Q: The target is an antitoxin Xre-like helix-turn-helix domain-containing protein from Pseudomonadota.

Target sequence: MPVAIQAQDFSKSQCAAGLRTALNILDKWKASSEQACQILRISRSTYTRAKQRDSEWAVGLDFDQMQRISLVLNIHAALRLVFDNPENVYGFPSMENRNEFFNGRAPLDIMAQGDMISLYETFRRIDALRGAQW

Starting minibinder: MSERERVKRELKRALERLEREFNRSGRVSEEVKREFLRRAREFKRESSSEEDYPLSLLIRIFYYLIA

Predicted structure:
């Protein structure tokens, strides 16, 4: 039986580092704890543990959760390429957006719907802003 | 052994050391940071494979954490 690609490509320590990184980004975007949990598909207890500043911490995450972490980092990277100003990099996701995809809602609200497609499409639309200049 | 394989191996070693220090105290010595950054730059120049996805994600994670 072939072994599926799993979170075992990352140690529990590596998963914890990734989760903490994504949560730091989400905090700067002003995501609520509920939004962060929906975006990353983590429990409230996992969220609380990740926010503690303990030096020793490990967590197992599945492939879907690591993909969500990766997308948060990808969105952050795309914003850094679009905006030079940190206030815009961290402010844009919480601002209402008239683009037809966002339809007057903030990108963060769409991301927090909890499905992977909403998260991925938010990335695609923000990444496309890099190409809009041509 | 190819240059790409060597660069990948050296980056993994640098990541393991950085990860160990970070997990122990949340801090990383400047020597370990500089080595990681150097190896990450070499990796970006040599990388062309989707097989490297886990490693590229780890680079981005720790790049954020030590910045």
């Amino acid at each position: 039986m072939p072994v599926a690609i799993q979170a075992q490509d990352f140690s529990k320590s590596q998963c914890a580092a990734g989760l903490r990184t994504a949560l730091n980004i989400l905090d700067k975007w002003k995501a609520s704890s509920e939004q962060a949990c929906q975006i990353l598909r983590i429990s409230r207890s996992t969220y609380t543990r990740a926010k503690q500043r303990d030096s020793e911490w490990a967590v197992g995450l599945d492939f879907d959760q690591m993909q969500r972490i990766s997308l948060v980092l990808n969105i952050h990277a795309a914003l850094r390429l679009v905006f030079d100003n940190p206030e815009n990099v961290y402010g844009f996701p919480s601002m209402e957006n008239r683009n037809e995809f966002f339809n007057g809602r903030a990108p963060l609200d769409i991301m927090a719907q909890g499905d992977m497609i909403s998260l991925y499409e938010t990335f695609r639309r923000i990444d496309a802003l890099r190409g809009a200049q041509w | 052994m190819s240059e790409r394989e060597r660069v990948k191996r050296e980056l993994k070693r640098a990541l393991e050391r950085l990860e160990r220090e970070f997990n122990r105290s949340g801090r990383v010595s400047e020597e370990v940071k500089r080595e990681f950054l150097r190896r990450a730059r070499e990796f970006k120049r040599e990388s062309s494979s989707e097989e490297d996805y886990p490693l590229s994600l780890l680079i981005r994670i720790f790049y954020y954490l030590i910045a």

A: All structures and outcomes here come from computation, and no affinity is measured.

Q: How does a mutant with V7A and Y53W rate: does it help, hurt or stay neutral?

A: It is predicted to help, and becomes the running best. In the binder's third helix, Tyr53 only hydrogen-bonds to the target's Ser70, whereas Trp53 packs against the target's Phe10, Phe63, Met66, Gln67 and Ser70. The broader ring plausibly suits this largely hydrophobic patch. Position 7, in the first helix, has no lasting target contact either way, but the two changes are not separated here.

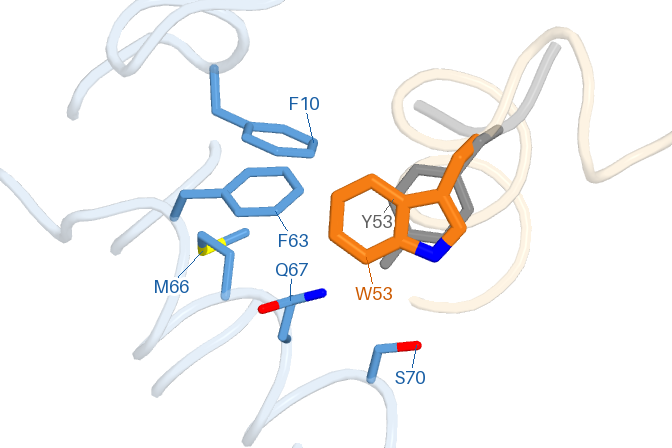
Y53W, with the old side chain in gray, the new one in orange, and the target's Phe10, Phe63, Met66, Gln67 and Ser70 in blue. Here and below, any dashes link polar atoms that lie close in one sampled model; a bond that most other predictions lack is treated as absent in the text.

Q: Would W53I with L65H hurt how this binder sticks?

A: Yes, it is predicted to hurt badly, and no reliable bound structure emerges. Isoleucine probably cannot cover the patch that Trp53 does, while histidine puts a polar ring where the binder's Leu65 meets the target's Ala17. Either could be responsible.

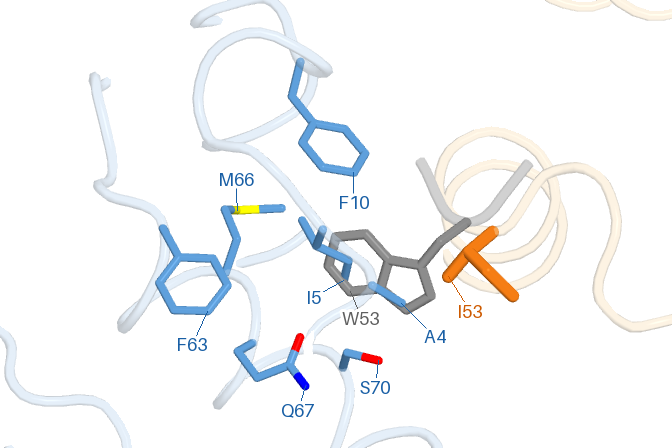
W53I near the target's Phe10, Phe63, Met66, Gln67 and Ser70.

Q: Is R60M affinity-enhancing, affinity-reducing or neutral?

A: Affinity-enhancing, by prediction, so it joins the running best. Arg60, in the binder's third helix, hydrogen-bonds to the target's Asn74 and the backbone of Leu73. Met60 gives up those bonds and packs against both residues. A flexible, uncharged side chain may suit this spot because it covers the leucine without the cost of drawing a charge out of water.

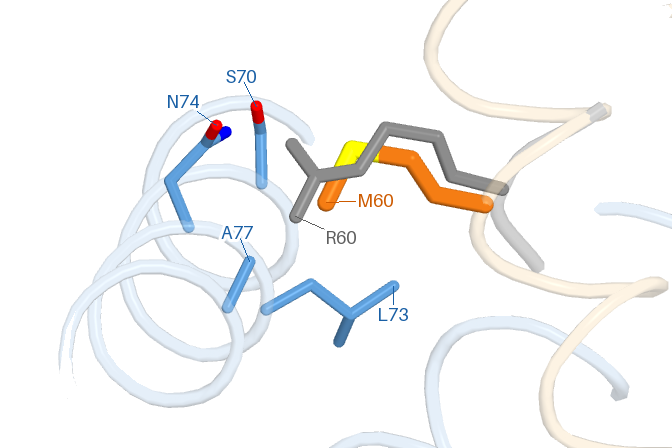
R60M beside the target's Ser70, Leu73, Asn74 and Ala77.

Q: Should a mutant with R24I and Y64F keep, gain or lose binding?

A: It is likely to lose a great deal, and its placement on the target becomes uncertain. The binder's Tyr64 lies against the target's Thr21, Asn24, Ile25 and His76, and phenylalanine keeps the ring but drops the hydroxyl. The binder's Arg24 has no regular target contact, though replacing it could disturb the first helix. The contacts do not explain so large a loss.

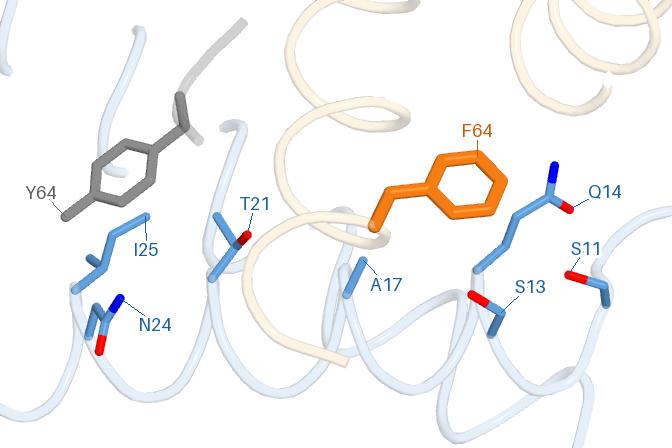
Y64F, laid onto the earlier design's pose, near the target's Thr21, Asn24 and Ile25.

Q: Are L57M and I61L tolerated together without loss of affinity?

A: No, affinity is predicted to fall. In the binder's third helix, Met57 keeps leucine's contacts with the target's Phe10 and Ser70 and also reaches Met66 and Ile69. Leu61 sits on the target's Ala17 and Gly18, as isoleucine does. The binder's Tyr64 also shifts, gaining hydrogen bonds. The extra contacts bring no benefit, perhaps because the original shapes fit more snugly.

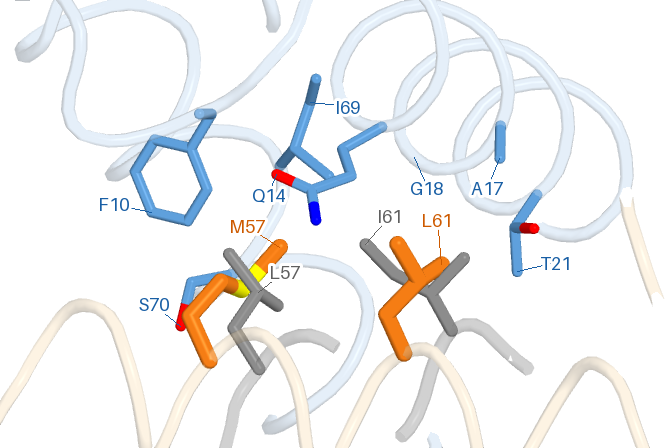
L57M and I61L with the target's Phe10, Ala17, Gly18, Ile69 and Ser70.

Q: Does E19R with I61P help, hurt or make no difference?

A: It is predicted to hurt, and the binder docks differently. Its Glu19, in the first helix, normally hydrogen-bonds to the target's Gln14. Arg19 instead forms a salt bridge with the target's Asp127, close to the like charge of Arg130. Pro61 leaves the target's Ala17 and Gly18 for Ser70 and Leu71. Proline tends to distort helices, but the charge reversal could also drive the move.

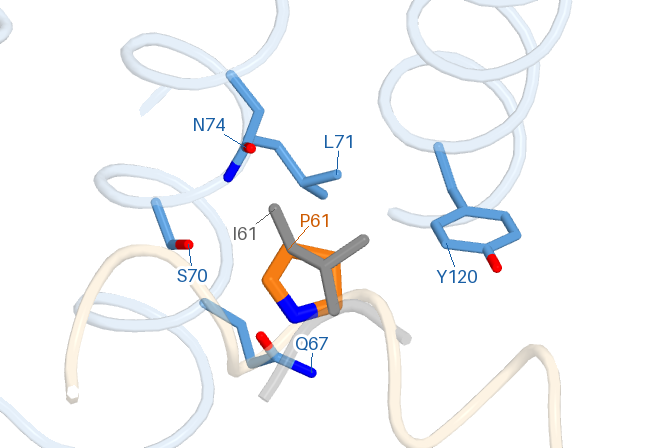
I61P, with the old binder laid onto the new pose, near the target's Gln67, Ser70, Leu71 and Asn74.

Q: Would P54M with L57V weaken the binder's hold?

A: Yes, that is the prediction. The binder's Met54 touches the target's Asp9 and Phe10, just as proline does. The shorter Val57 keeps the target's Phe10 but no longer reaches Ser70. Lost packing may explain the drop, as may removing a proline that sits well at the start of the third helix.

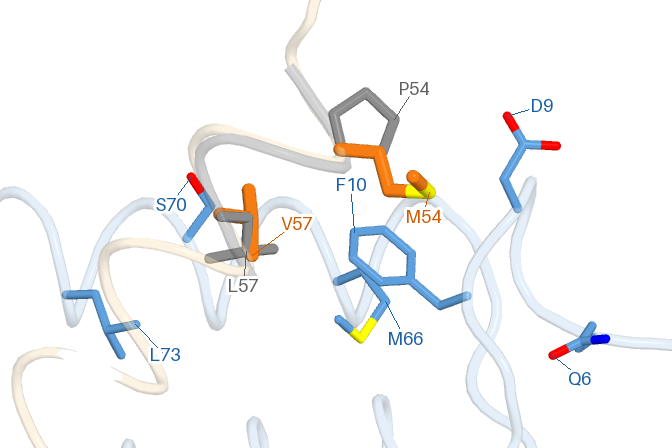
L57V and P54M near the target's Asp9, Phe10, Met66 and Ser70.

Q: How would you classify Y64E: enhancing, reducing or neutral?

A: Roughly neutral in predicted affinity, and the running best keeps Tyr64. Of the target's Thr21, Asn24, Ile25 and His76, glutamate retains only Thr21. The ring therefore seems dispensable, which makes it hard to blame the R24I and Y64F result on tyrosine alone.

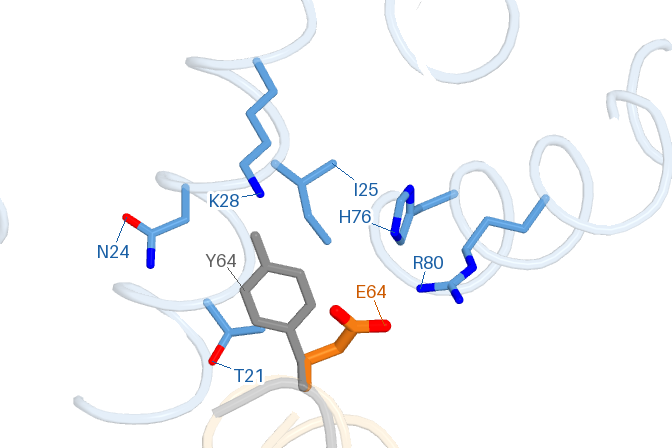
Y64E among the target's Thr21, Asn24, Ile25, Lys28 and His76.

Q: Is E19N with L58V expected to keep, gain or lose binding?

A: It is expected to lose heavily. The binder's Asn19 lacks glutamate's charge and its hydrogen bond to the target's Gln14, and only grazes Ser13. Val58 still meets the target's Phe10 and Gln14, as leucine does, though it is smaller and less comfortable in a helix. The clearer contact loss is at position 19, but both changes may contribute.

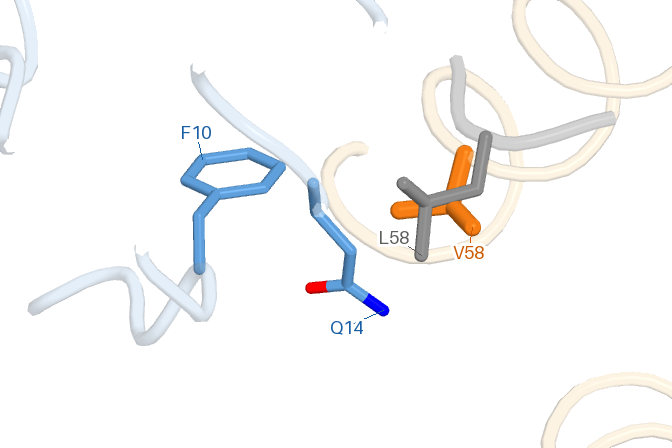
L58V beside the target's Phe10 and Gln14.

Q: Does the binder tolerate F22I with L57D?

A: No, a large loss is predicted, with no dependable docking arrangement. Aspartate puts a charge where the binder's Leu57 packs against the target's Phe10 and Ser70, which is probably costly. The binder's Phe22 makes no consistent target contact, but it may support the fold, so its replacement could matter too.

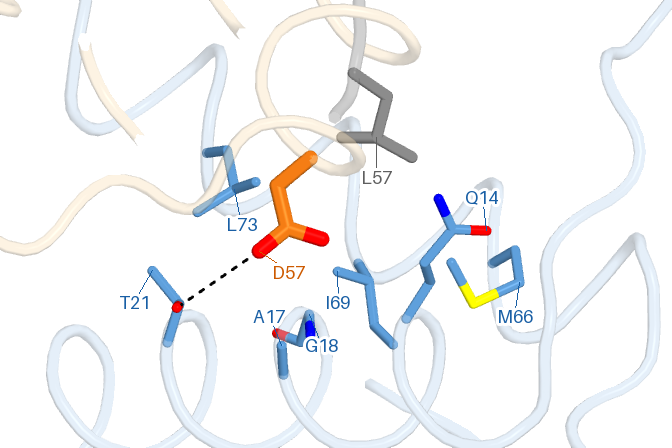
L57D with the target's Gln14, Ala17, Met66, Ile69 and Leu73.

Q: How does E19Q rate on its own?

A: It is predicted to hurt badly. The binder's Gln19 keeps the packing and hydrogen bond with the target's Gln14, and even adds a bond to Ser13, so the contacts do not account for the result. Since glutamine is nearly the same shape as glutamate, the negative charge probably matters, which also fits the asparagine and arginine mutants.

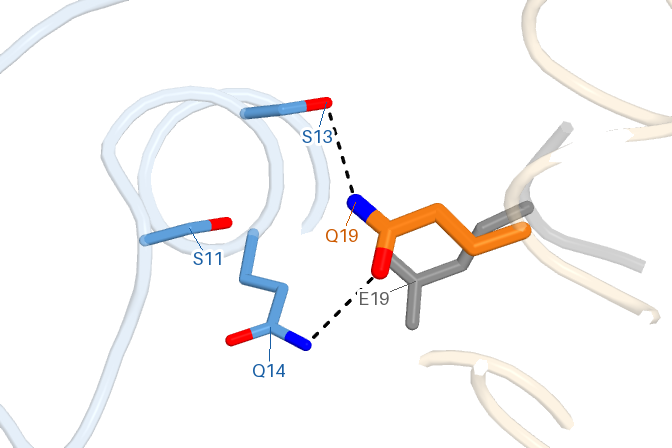
E19Q near the target's Ser11, Ser13 and Gln14.

Q: Would W53Y with M60R hurt binding?

A: Yes, severely, according to the prediction. The binder's Tyr53 trades tryptophan's broad packing for a hydrogen bond to the target's Ser70, and Arg60 only brushes the target's Leu73, Asn74 and Ala77. This mutant is the starting design plus V7A, which suggests that Ala7 does little without Trp53 and Met60.

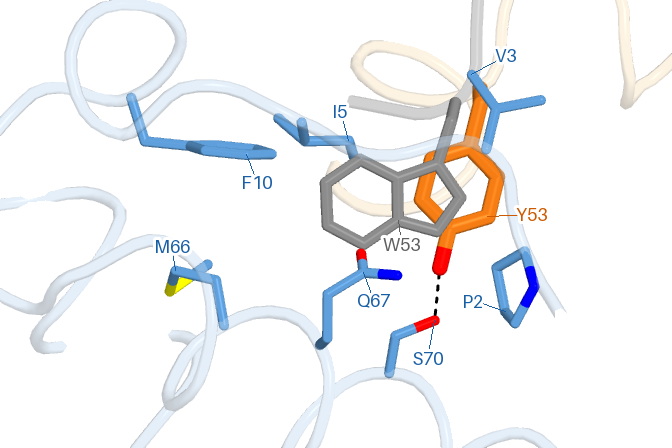
W53Y near the target's Phe10, Met66, Gln67 and Ser70.

Q: Does L58A enhance affinity, reduce it or leave it alone?

A: It reduces predicted affinity. The binder's Leu58 packs against the target's Phe10 and Gln14, while alanine loses Phe10 and scarcely reaches Gln14. Alanine suits helices well, so the missing hydrophobic bulk is the likely cause.

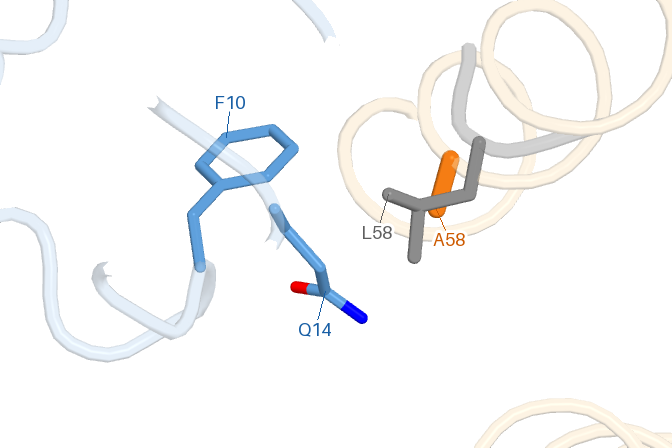
L58A beside the target's Phe10 and Gln14.

Q: Should E19D with N23F keep, gain or lose binding?

A: It is likely to keep about the same binding, and the running best stays unchanged. The binder's Asp19 retains the negative charge and the hydrogen bond to the target's Gln14. Nearby in the first helix, Phe23 exchanges asparagine's bond to the target's Ser13 for packing on Ser13, Gln14 and Ala17. This fits a preference for an acid at 19, although one change could be offsetting the other.

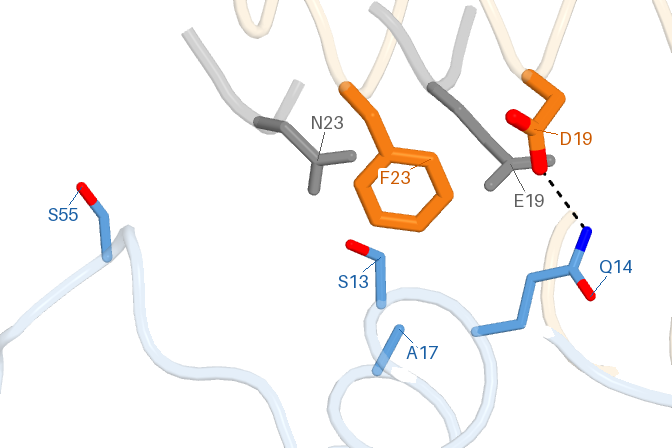
N23F and E19D near the target's Ser13, Gln14 and Ala17.

Q: Are P54G and I61L tolerated together?

A: No, predicted affinity drops sharply. The binder's Gly54 loses proline's packing on the target's Asp9 and Phe10, leaving faint contact with Gln8 and Phe10, and may loosen the start of the helix. Leu61 still meets the target's Ala17 and Gly18. Both mutants containing I61L fare worse, but it is never tried alone.

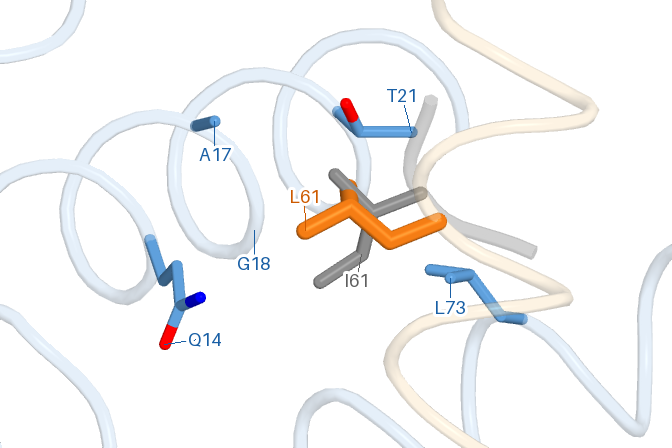
I61L with the target's Gln14, Ala17, Gly18 and Thr21.

Q: Does Y63S with L65I help, hurt or stay neutral?

A: It is predicted to help, and becomes the running best. Both changes lie near the end of the binder's third helix. Position 63 has no persistent target contact with either side chain, and Ile65, like leucine, only skims the target's Ala17 and Thr21. The contacts do not explain the gain, and neither change can be credited alone.

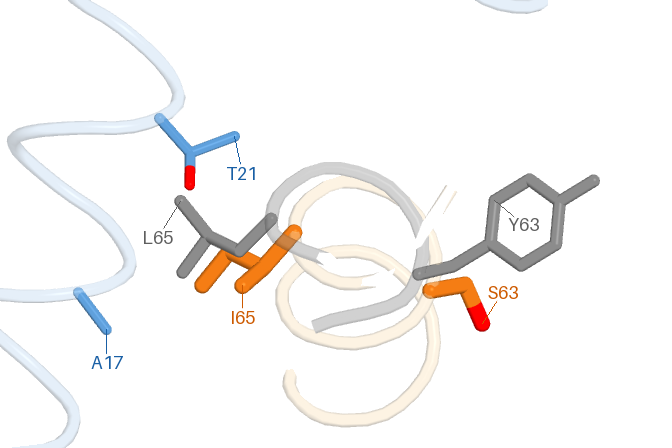
L65I and Y63S, with the target's Ala17 and Thr21.

Q: Which design is best overall?

A: The one carrying V7A, Y53W, R60M, Y63S and L65I. Its predicted binding is far better than the starting design's, and its interface is modelled with confidence.

Final sequence: MSERERAKRELKRALERLEREFNRSGRVSEEVKREFLRRAREFKRESSSEEDWPLSLLIMIFSYIIA

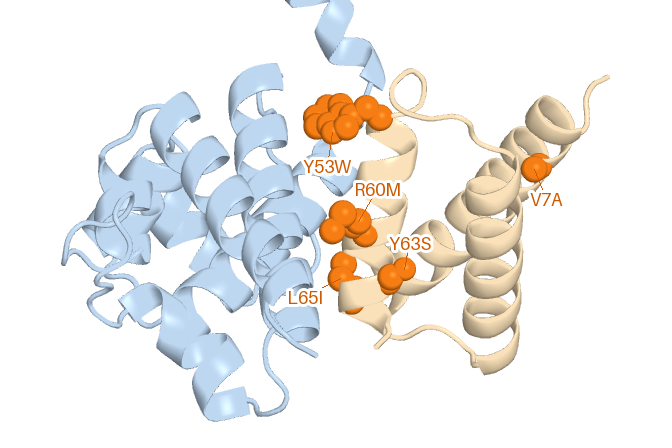
The whole final complex, with the target in pale blue, the binder in pale orange and the side chains that differ from the start as orange spheres.

Q: What does this target want from a binder?

A: The predictions favor a mostly hydrophobic face on the binder's third helix. Trp53 supplies a broad ring for the target's Phe10, Phe63, Met66 and Gln67, while Pro54, Leu57 and Leu58 gather around the same Phe10. Methionine is preferred to arginine at 60, against the target's Leu73 and Asn74, and Ile61 covers the target's Ala17 and Gly18. The support for binder positions 54, 57 and 61 comes only from paired changes.

In the first helix, the predictions favor an acidic residue at 19, facing the target's Gln14. Binder position 64, and possibly 23, appears more forgiving. They argue against removing the charge at 19 or trimming Leu58 to alanine and, less certainly, against shrinking Trp53, or putting a charge at 57, glycine at 54 or proline at 61.